# Nanobody substitutions against a MIP18 family-like protein

The target was a MIP18 family-like domain-containing protein from Sphingobacteriaceae.

Target sequence: MKIDLTKPEASDQLKAVQVLMLVMDPELGINIVDMGLIYDINLTDPSRIVVTMTLSSSYCPMGDSIVHGVEKTLQQQFPQRAIIIELVWDPIWTPDRISEEGKSLLERE

Starting nanobody, numbered sequentially along the chain: QVQLVESGGGLVQAGGSLRLSCAASGSSSPINTMGWYRQAPGKQRELVATIMSGGYPIYADSVKGRFTISRDNAKNTVYLQMNSLKPEDTAVYYCRHRDVDYSGVYDYWGQGTQVTVSS

A model of the two together, with the target as the first chain:
């Protein structure tokens, strides 16, 4: 996910990314941002945040806990916005979406 | 509870090959990640390779192209095929099994198997 620093919402997008790094993927044990599970964060409408995200498997038993963690973390940072989660399965997640920092975090485990 | 038994370690000449196996027994979640870590004397334990329940492998850069991880879900077993071995691959190799279920995340480690690569 890329952030256009010239846009007025860029500061809030950076904050959203930072707090989402607190949410962990249980299968690999790294945060969901470095895992590459966040496809988009839309803050264009000041009344809401729309997060487009996926999971590493559609059958993950902790999938609901991850999605609720995203909602709760963003709600705490942005108390006056409605948090909308769009859970998608296309495009499919693969390990190629893991960031270089995410790979480094896996090695330190 | 999961118990892990590694096998297949030993002494091999540089350029040679070994195949490690790790069999998991006990109760395990269908969503799990299996993998291999190694620790050389005086060094921190490092990732070698891991394989997700969907079959996606992830390799450390130092072994990419030489090592292949695979899994047999029917036997609850993970394998590490190690080719083109180098003296720097000498380490104790530990199997890791990471279980994910509704109650939490559980990590299990094997006792380790020694791999020694002579020059």
């Amino acid at each position: 996910m890329k952030i256009d620093l010239t846009k007025p919402e860029a500061s809030d997008q950076l904050k959203a990314v930072q707090v989402l790094m607190l949410v962990m993927d249980p299968e690999l044990g790294i945060n969901i941002v470095d895992m590459g599970l966040i496809y988009d964060i839309n803050l264009t409408d000041p009344s809401r945040i729309v997060v487009t995200m996926t999971l590493s498997s559609s059958y993950c038993p902790m999938g609901d806990s991850i999605v609720h963690g995203v909602e709760k973390t963003l709600q705490q940072q942005f108390p006056q916005r409605a948090i909308i989660i769009e859970l998608v399965w296309d495009p499919i997640w693969t390990p190629d979406r893991i960031s270089e920092e995410g790979k480094s975090l896996l090695e330190r485990e | 509870q999961v118990q892990l038994v590694e096998s297949g370690g030993g002494l091999v000449q540089a350029g040679g090959s070994l195949r490690l196996s790790c069999a998991a027994s006990g109760s395990s979640s269908p969503i799990n990640t299996m993998g291999w870590y190694r620790q050389a004397p005086g060094k921190q334990r490092e990732l070698v390779a891991t394989i997700m329940s969907g079959g996606y492998p992830i390799y450390a850069d130092s072994v990419k192209g030489r090592f292949t991880i695979s899994r047999d879900n029917a036997k609850n077993t993970v394998y590490l095929q190690m080719n083109s071995l180098k003296p720097e691959d000498t380490a104790v190799y530990y199997c890791r099994h990471r279980d994910v279920d509704y109650s939490g995340v559980y990590d299990y480690w094997g006792q380790g198997t020694q791999v020694t690569v002579s020059s």

All structures and outcomes described here came from computational predictions, and no affinity was measured.

1. The first design carried T33I/Y56I/I58F. In CDR1, T33 had hydrogen-bonded to target E27, including its backbone. In CDR2, Y56 had rested against target T94 and P95, and I58 against target L28, P95 and L106. Predicted affinity decreased sharply, and the starting nanobody remained the working design. No reliable pose emerged. Isoleucine lacks the hydroxyl of threonine, so lost hydrogen bonding may have contributed, but the three effects could not be separated.

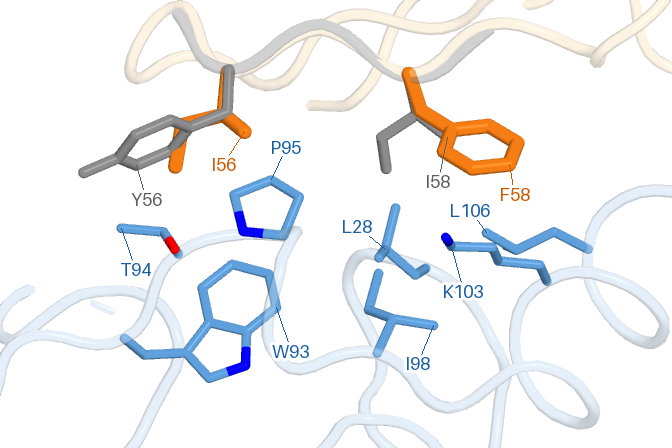
Y56I/I58F overlaid on the earlier pose near target L28, T94, P95 and L106, with old side chains gray, new ones orange and target residues blue. Dashes in these pictures mark polar contacts in a single prediction; the text follows the consensus of the predictions, so the two can differ.

2. S53R/R98S changed two hydrogen-bonding residues: S53 in CDR2 had bonded to target E27, and R98 in CDR3 to the backbone of target P26 and E27. The modelled interface deteriorated severely, leaving no dependable pose. Arginine may have been too bulky at 53, or serine too short at 98 to reach the target loop.

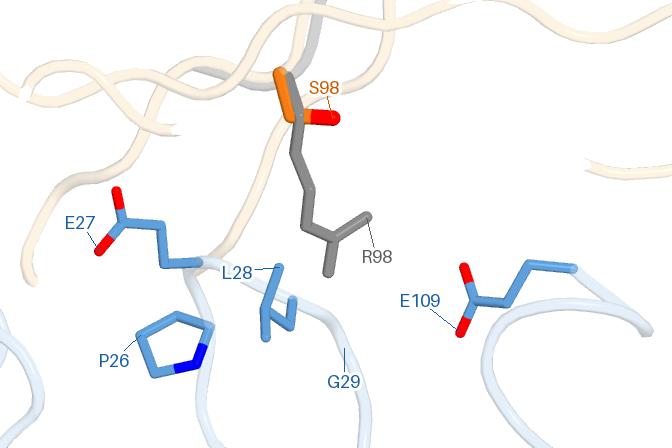
R98S overlaid on the earlier pose near target P26, E27 and L28.

3. I58M altered only the isoleucine lying against target L28, P95 and L106. Predicted affinity decreased. Methionine still touched L28 and P95 but lost L106, while binder D107 came close to the similarly charged target E109. The flexible, unbranched side chain probably fitted this hydrophobic patch less well.

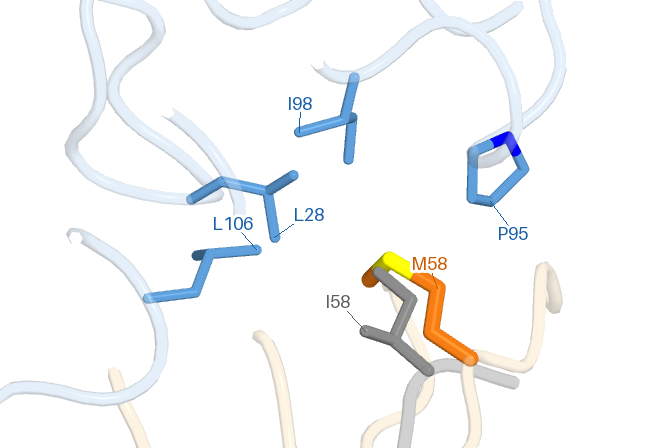
I58M with target L28, P95, I98 and L106.

4. I58R placed a charged residue at the same position, where isoleucine contacted target L28, P95 and L106. The substitution was expected to reduce affinity greatly, and the complex could not be modelled with confidence. Burying a charge among nonpolar side chains was the likely cost.

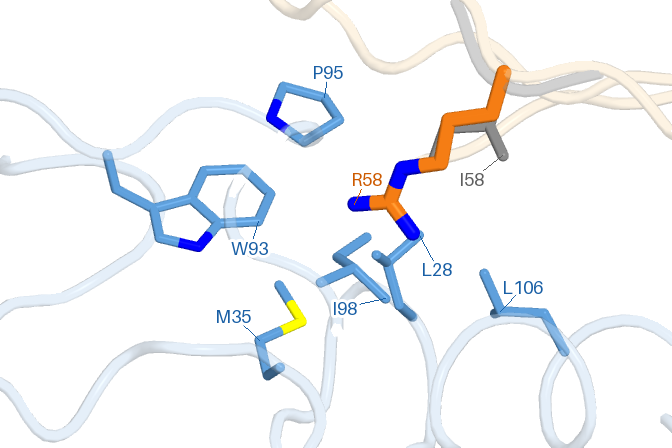
I58R overlaid on the earlier pose among target L28, M35, P95 and L106.

5. R96M replaced the CDR3 arginine that formed a salt bridge with target E109. A large decrease in predicted affinity followed, with no reliable pose. Methionine is also long but carries no charge, which suggested that the ionic pairing was an important anchor.

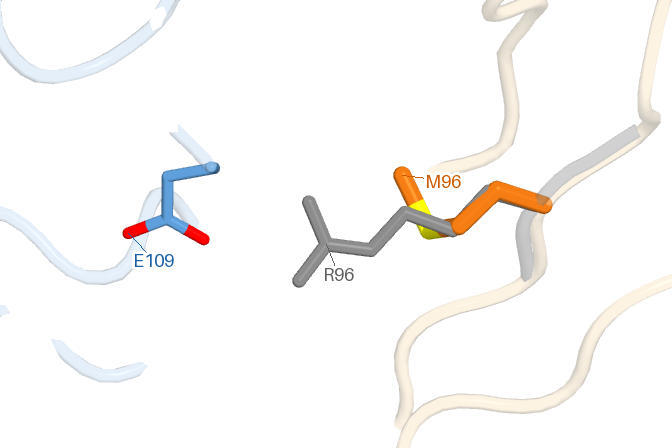
R96M overlaid on the earlier pose beside target E109.

6. S53G/I58P changed the serine bonded to target E27 and the isoleucine contacting target L28, P95 and L106. The modelled interface deteriorated markedly, and the binder's placement became uncertain. Glycine removed a hydroxyl, while proline shortened a hydrophobic contact and constrained the backbone; either could have been responsible.

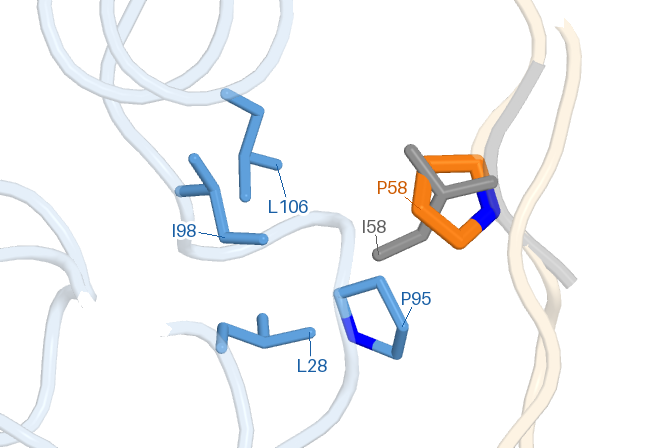
I58P overlaid on the earlier pose near target L28, P95 and L106.

7. G54E added a side chain at a CDR2 position that had made no consistent contact with the target. Predicted affinity increased, and this became the working design. E54 lay against target S57, and nearby binder Y56 gained packing and a hydrogen bond with target W93, the latter to its backbone. These contacts apparently outweighed the unfavorable proximity of E54 to the acidic target E27.

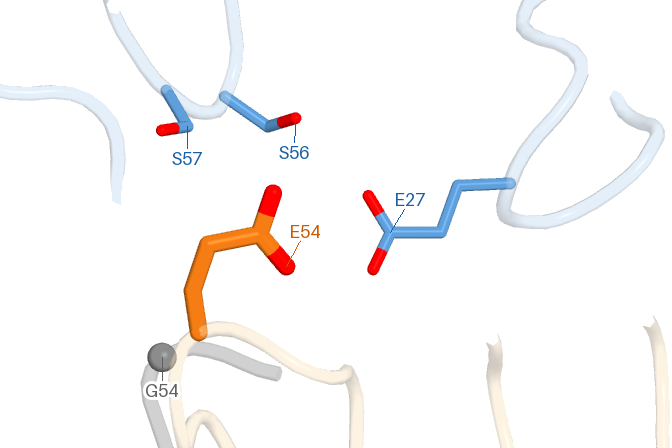
G54E with target E27, S56 and S57.

8. Y56H/I58L came next. Y56 had contacted target W93, T94 and P95 and bonded to the W93 backbone, while I58 had touched target L28, P95 and L106. The pair was expected to reduce affinity substantially and was not retained. H56 kept only P95, and L58 touched target P95 and I98 but neither leucine. Binder E54 gained a hydrogen bond to target S57, but the backbone of binder S53 lost its bond to target E27. Weaker CDR2 contact overall was a plausible cause.

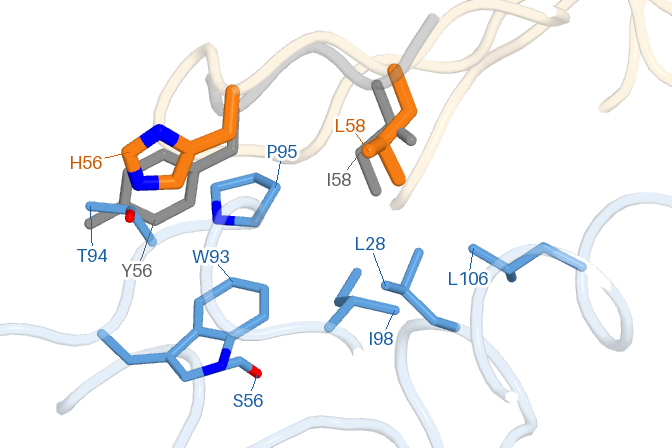
Y56H/I58L with target L28, W93, P95, I98 and L106.

9. E54R/P57R/R98V changed three binder residues. E54 had touched target S57 near E27, P57 had grazed target P95, and R98 had bonded to the backbone of target P26 and E27. Predicted affinity decreased steeply, and no trustworthy pose was obtained. Valine could not reproduce the hydrogen bonds of R98, a residue also replaced in design 2, although the two new arginines may have contributed.

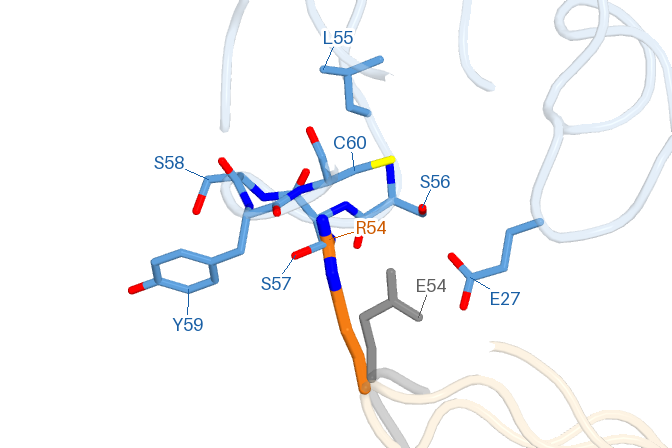
E54R overlaid on the earlier pose near target E27, S57 and Y59.

10. I58V/Y102W shortened the isoleucine contacting target L28, P95 and L106 and enlarged the CDR3 tyrosine resting on target P61. The modelled interface deteriorated. V58 reached only P95, and W102 left P61, merely brushing target M62. Both sites lost packing, so the decline could not be assigned to one.

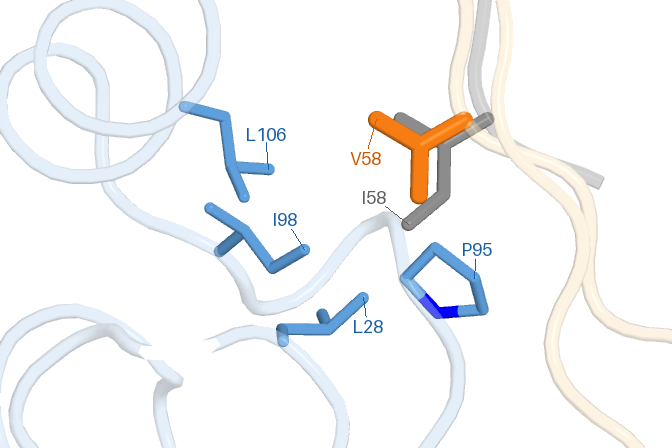
I58V with target L28, P95 and L106.

11. I31H/V100I combined substitutions in CDR1 and CDR3. In the working design, I31 had touched target E27 and P61, and V100 had touched target P26. The modelled interface improved, and both substitutions were carried forward. H31 lay against target C60 and P61, while I100 spanned target P26, E27, P61 and M62. Binder E54 bonded to target S57 and was no longer close to target E27, and binder T33 exchanged its bond to the E27 backbone for one to the side chain. Broader coverage of the two target loops probably helped, although binder R96 lost some packing with target E109 and binder D61 approached the acidic target E107.

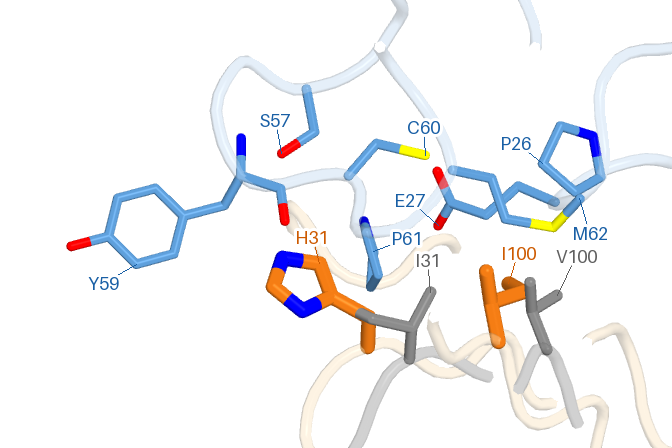
I31H/V100I with target P26, E27, C60, P61 and M62.

12. In P30S/Y56N/D101R, the replaced CDR1 proline had made no lasting target contact. Y56 had lain along target W93, T94 and P95 with a bond to the W93 backbone, and D101 in CDR3 had grazed target P61 and M62. Predicted affinity was essentially unchanged, so the working design was kept. S30 and R101 remained peripheral, N56 touched only P95, and binder T33 regained its bond to the backbone of target E27. Either the tyrosine contacts were dispensable or other changes offset their loss.

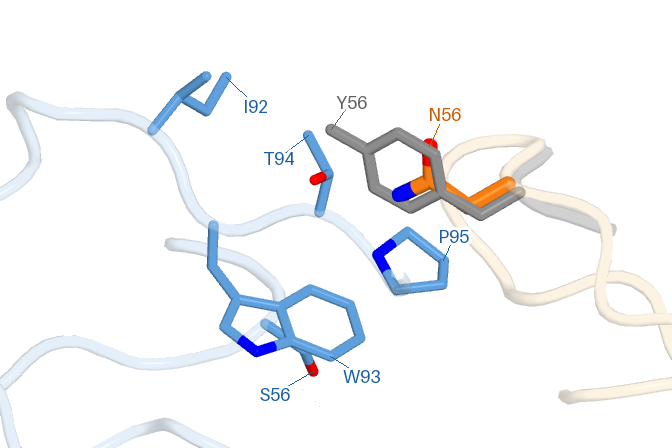
Y56N with target W93, T94 and P95.

13. Y56N/P57I/D101R again replaced the tyrosine contacting target W93, T94 and P95 and the aspartate bordering target P61 and M62, together with the CDR2 proline that skimmed target P95. The combination was expected to enhance affinity and became the working design. N56 touched W93 and P95, while I57 and R101 made only marginal contact. Binder H31 gained target E27, and binder K64 was no longer near the similarly charged target K103. Removing the proline may have let CDR2 settle differently, but design 12 also differed at position 30, and the contacts did not clearly explain the gain.

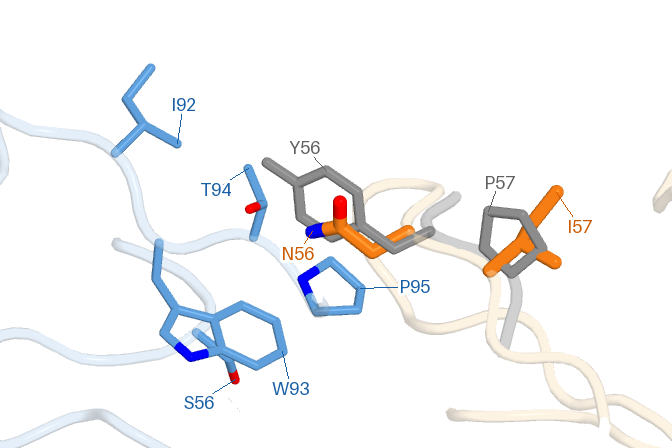
Y56N/P57I near target W93, T94 and P95.

14. S103D introduced a charge at a CDR3 position without consistent target contact. Predicted affinity stayed about the same, and the substitution was not adopted. D103 also remained clear of the target. Neighboring binder Y102 lost its contact with target P61 at no evident cost, suggesting that this contact was minor here.

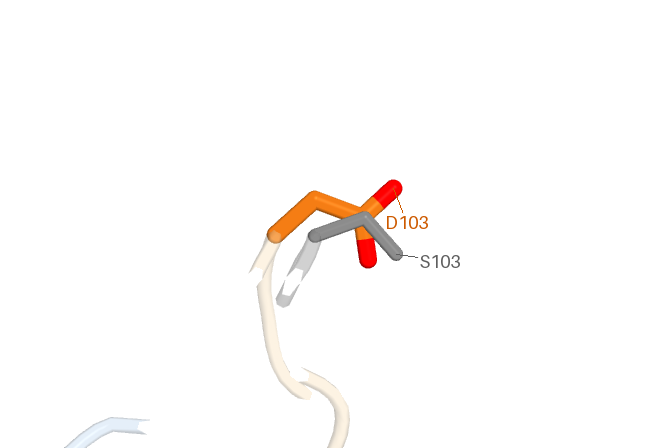
S103D, with no target residue close enough to be drawn.

15. N56F put an aromatic ring in place of the asparagine touching target W93 and P95. The modelled interface neither improved nor deteriorated appreciably, and N56 was kept. F56 added a contact with target T94, but extra hydrophobic surface at this position appeared to offer little.

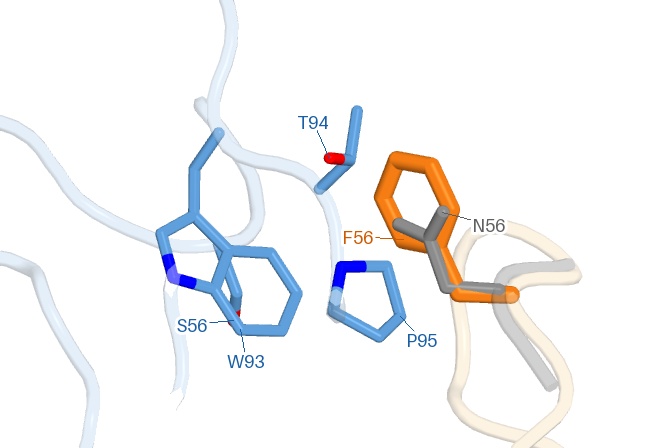
N56F with target W93, T94 and P95.

16. H31M/R96M replaced the histidine contacting target E27, C60 and P61 and the arginine paired with target E109. Predicted affinity decreased greatly, and no credible pose was found. R96M alone had behaved similarly in design 5, so loss of the salt bridge could account for the result, leaving the effect of H31M unknown.

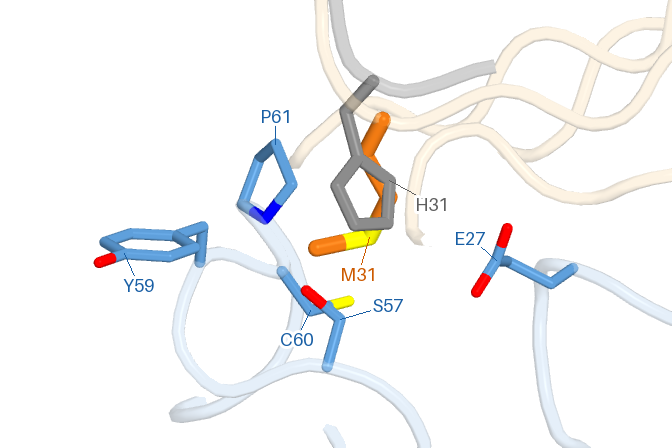
H31M overlaid on the earlier pose near target E27, C60 and P61.

Design 13 was the best overall. It carried I31H/G54E/Y56N/P57I/V100I/D101R and had a confidently modelled interface, with a large increase in predicted affinity over the starting nanobody.

Final sequence: QVQLVESGGGLVQAGGSLRLSCAASGSSSPHNTMGWYRQAPGKQRELVATIMSEGNIIYADSVKGRFTISRDNAKNTVYLQMNSLKPEDTAVYYCRHRDIRYSGVYDYWGQGTQVTVSS

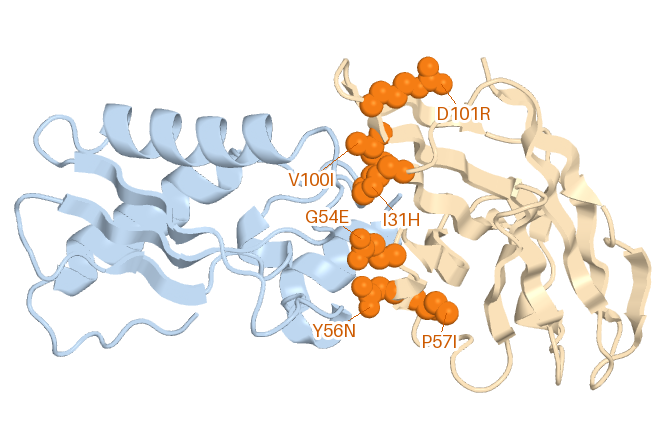
The final complex, with the target pale blue, the binder pale orange and side chains that differ from the start shown as orange spheres.

The predictions favored a binder with a positive charge at position 96, where arginine paired with target E109, and isoleucine at 58 against the hydrophobic patch of target L28, P95 and L106. Single substitutions supported both preferences. The best design also held the target P26–E27 loop through hydrogen bonds from binder T33, S53 and R98, although these were only ever replaced in combinations. Binder M52, which contacted target E27, L28 and W93, was never varied.

Around this core, the predictions favored glutamate over glycine at binder position 54, beside target S57, and H31 together with I100 to cover the target P26–E27 and C60–M62 loops. N56, I57 and R101 were favored as a set, while position 56 accepted phenylalanine about as well as asparagine and position 103 tolerated aspartate. The predictions argued against neutralizing R96, placing a charge or a less well-fitting side chain at 58, and removing the hydrogen-bonding groups that faced target E27.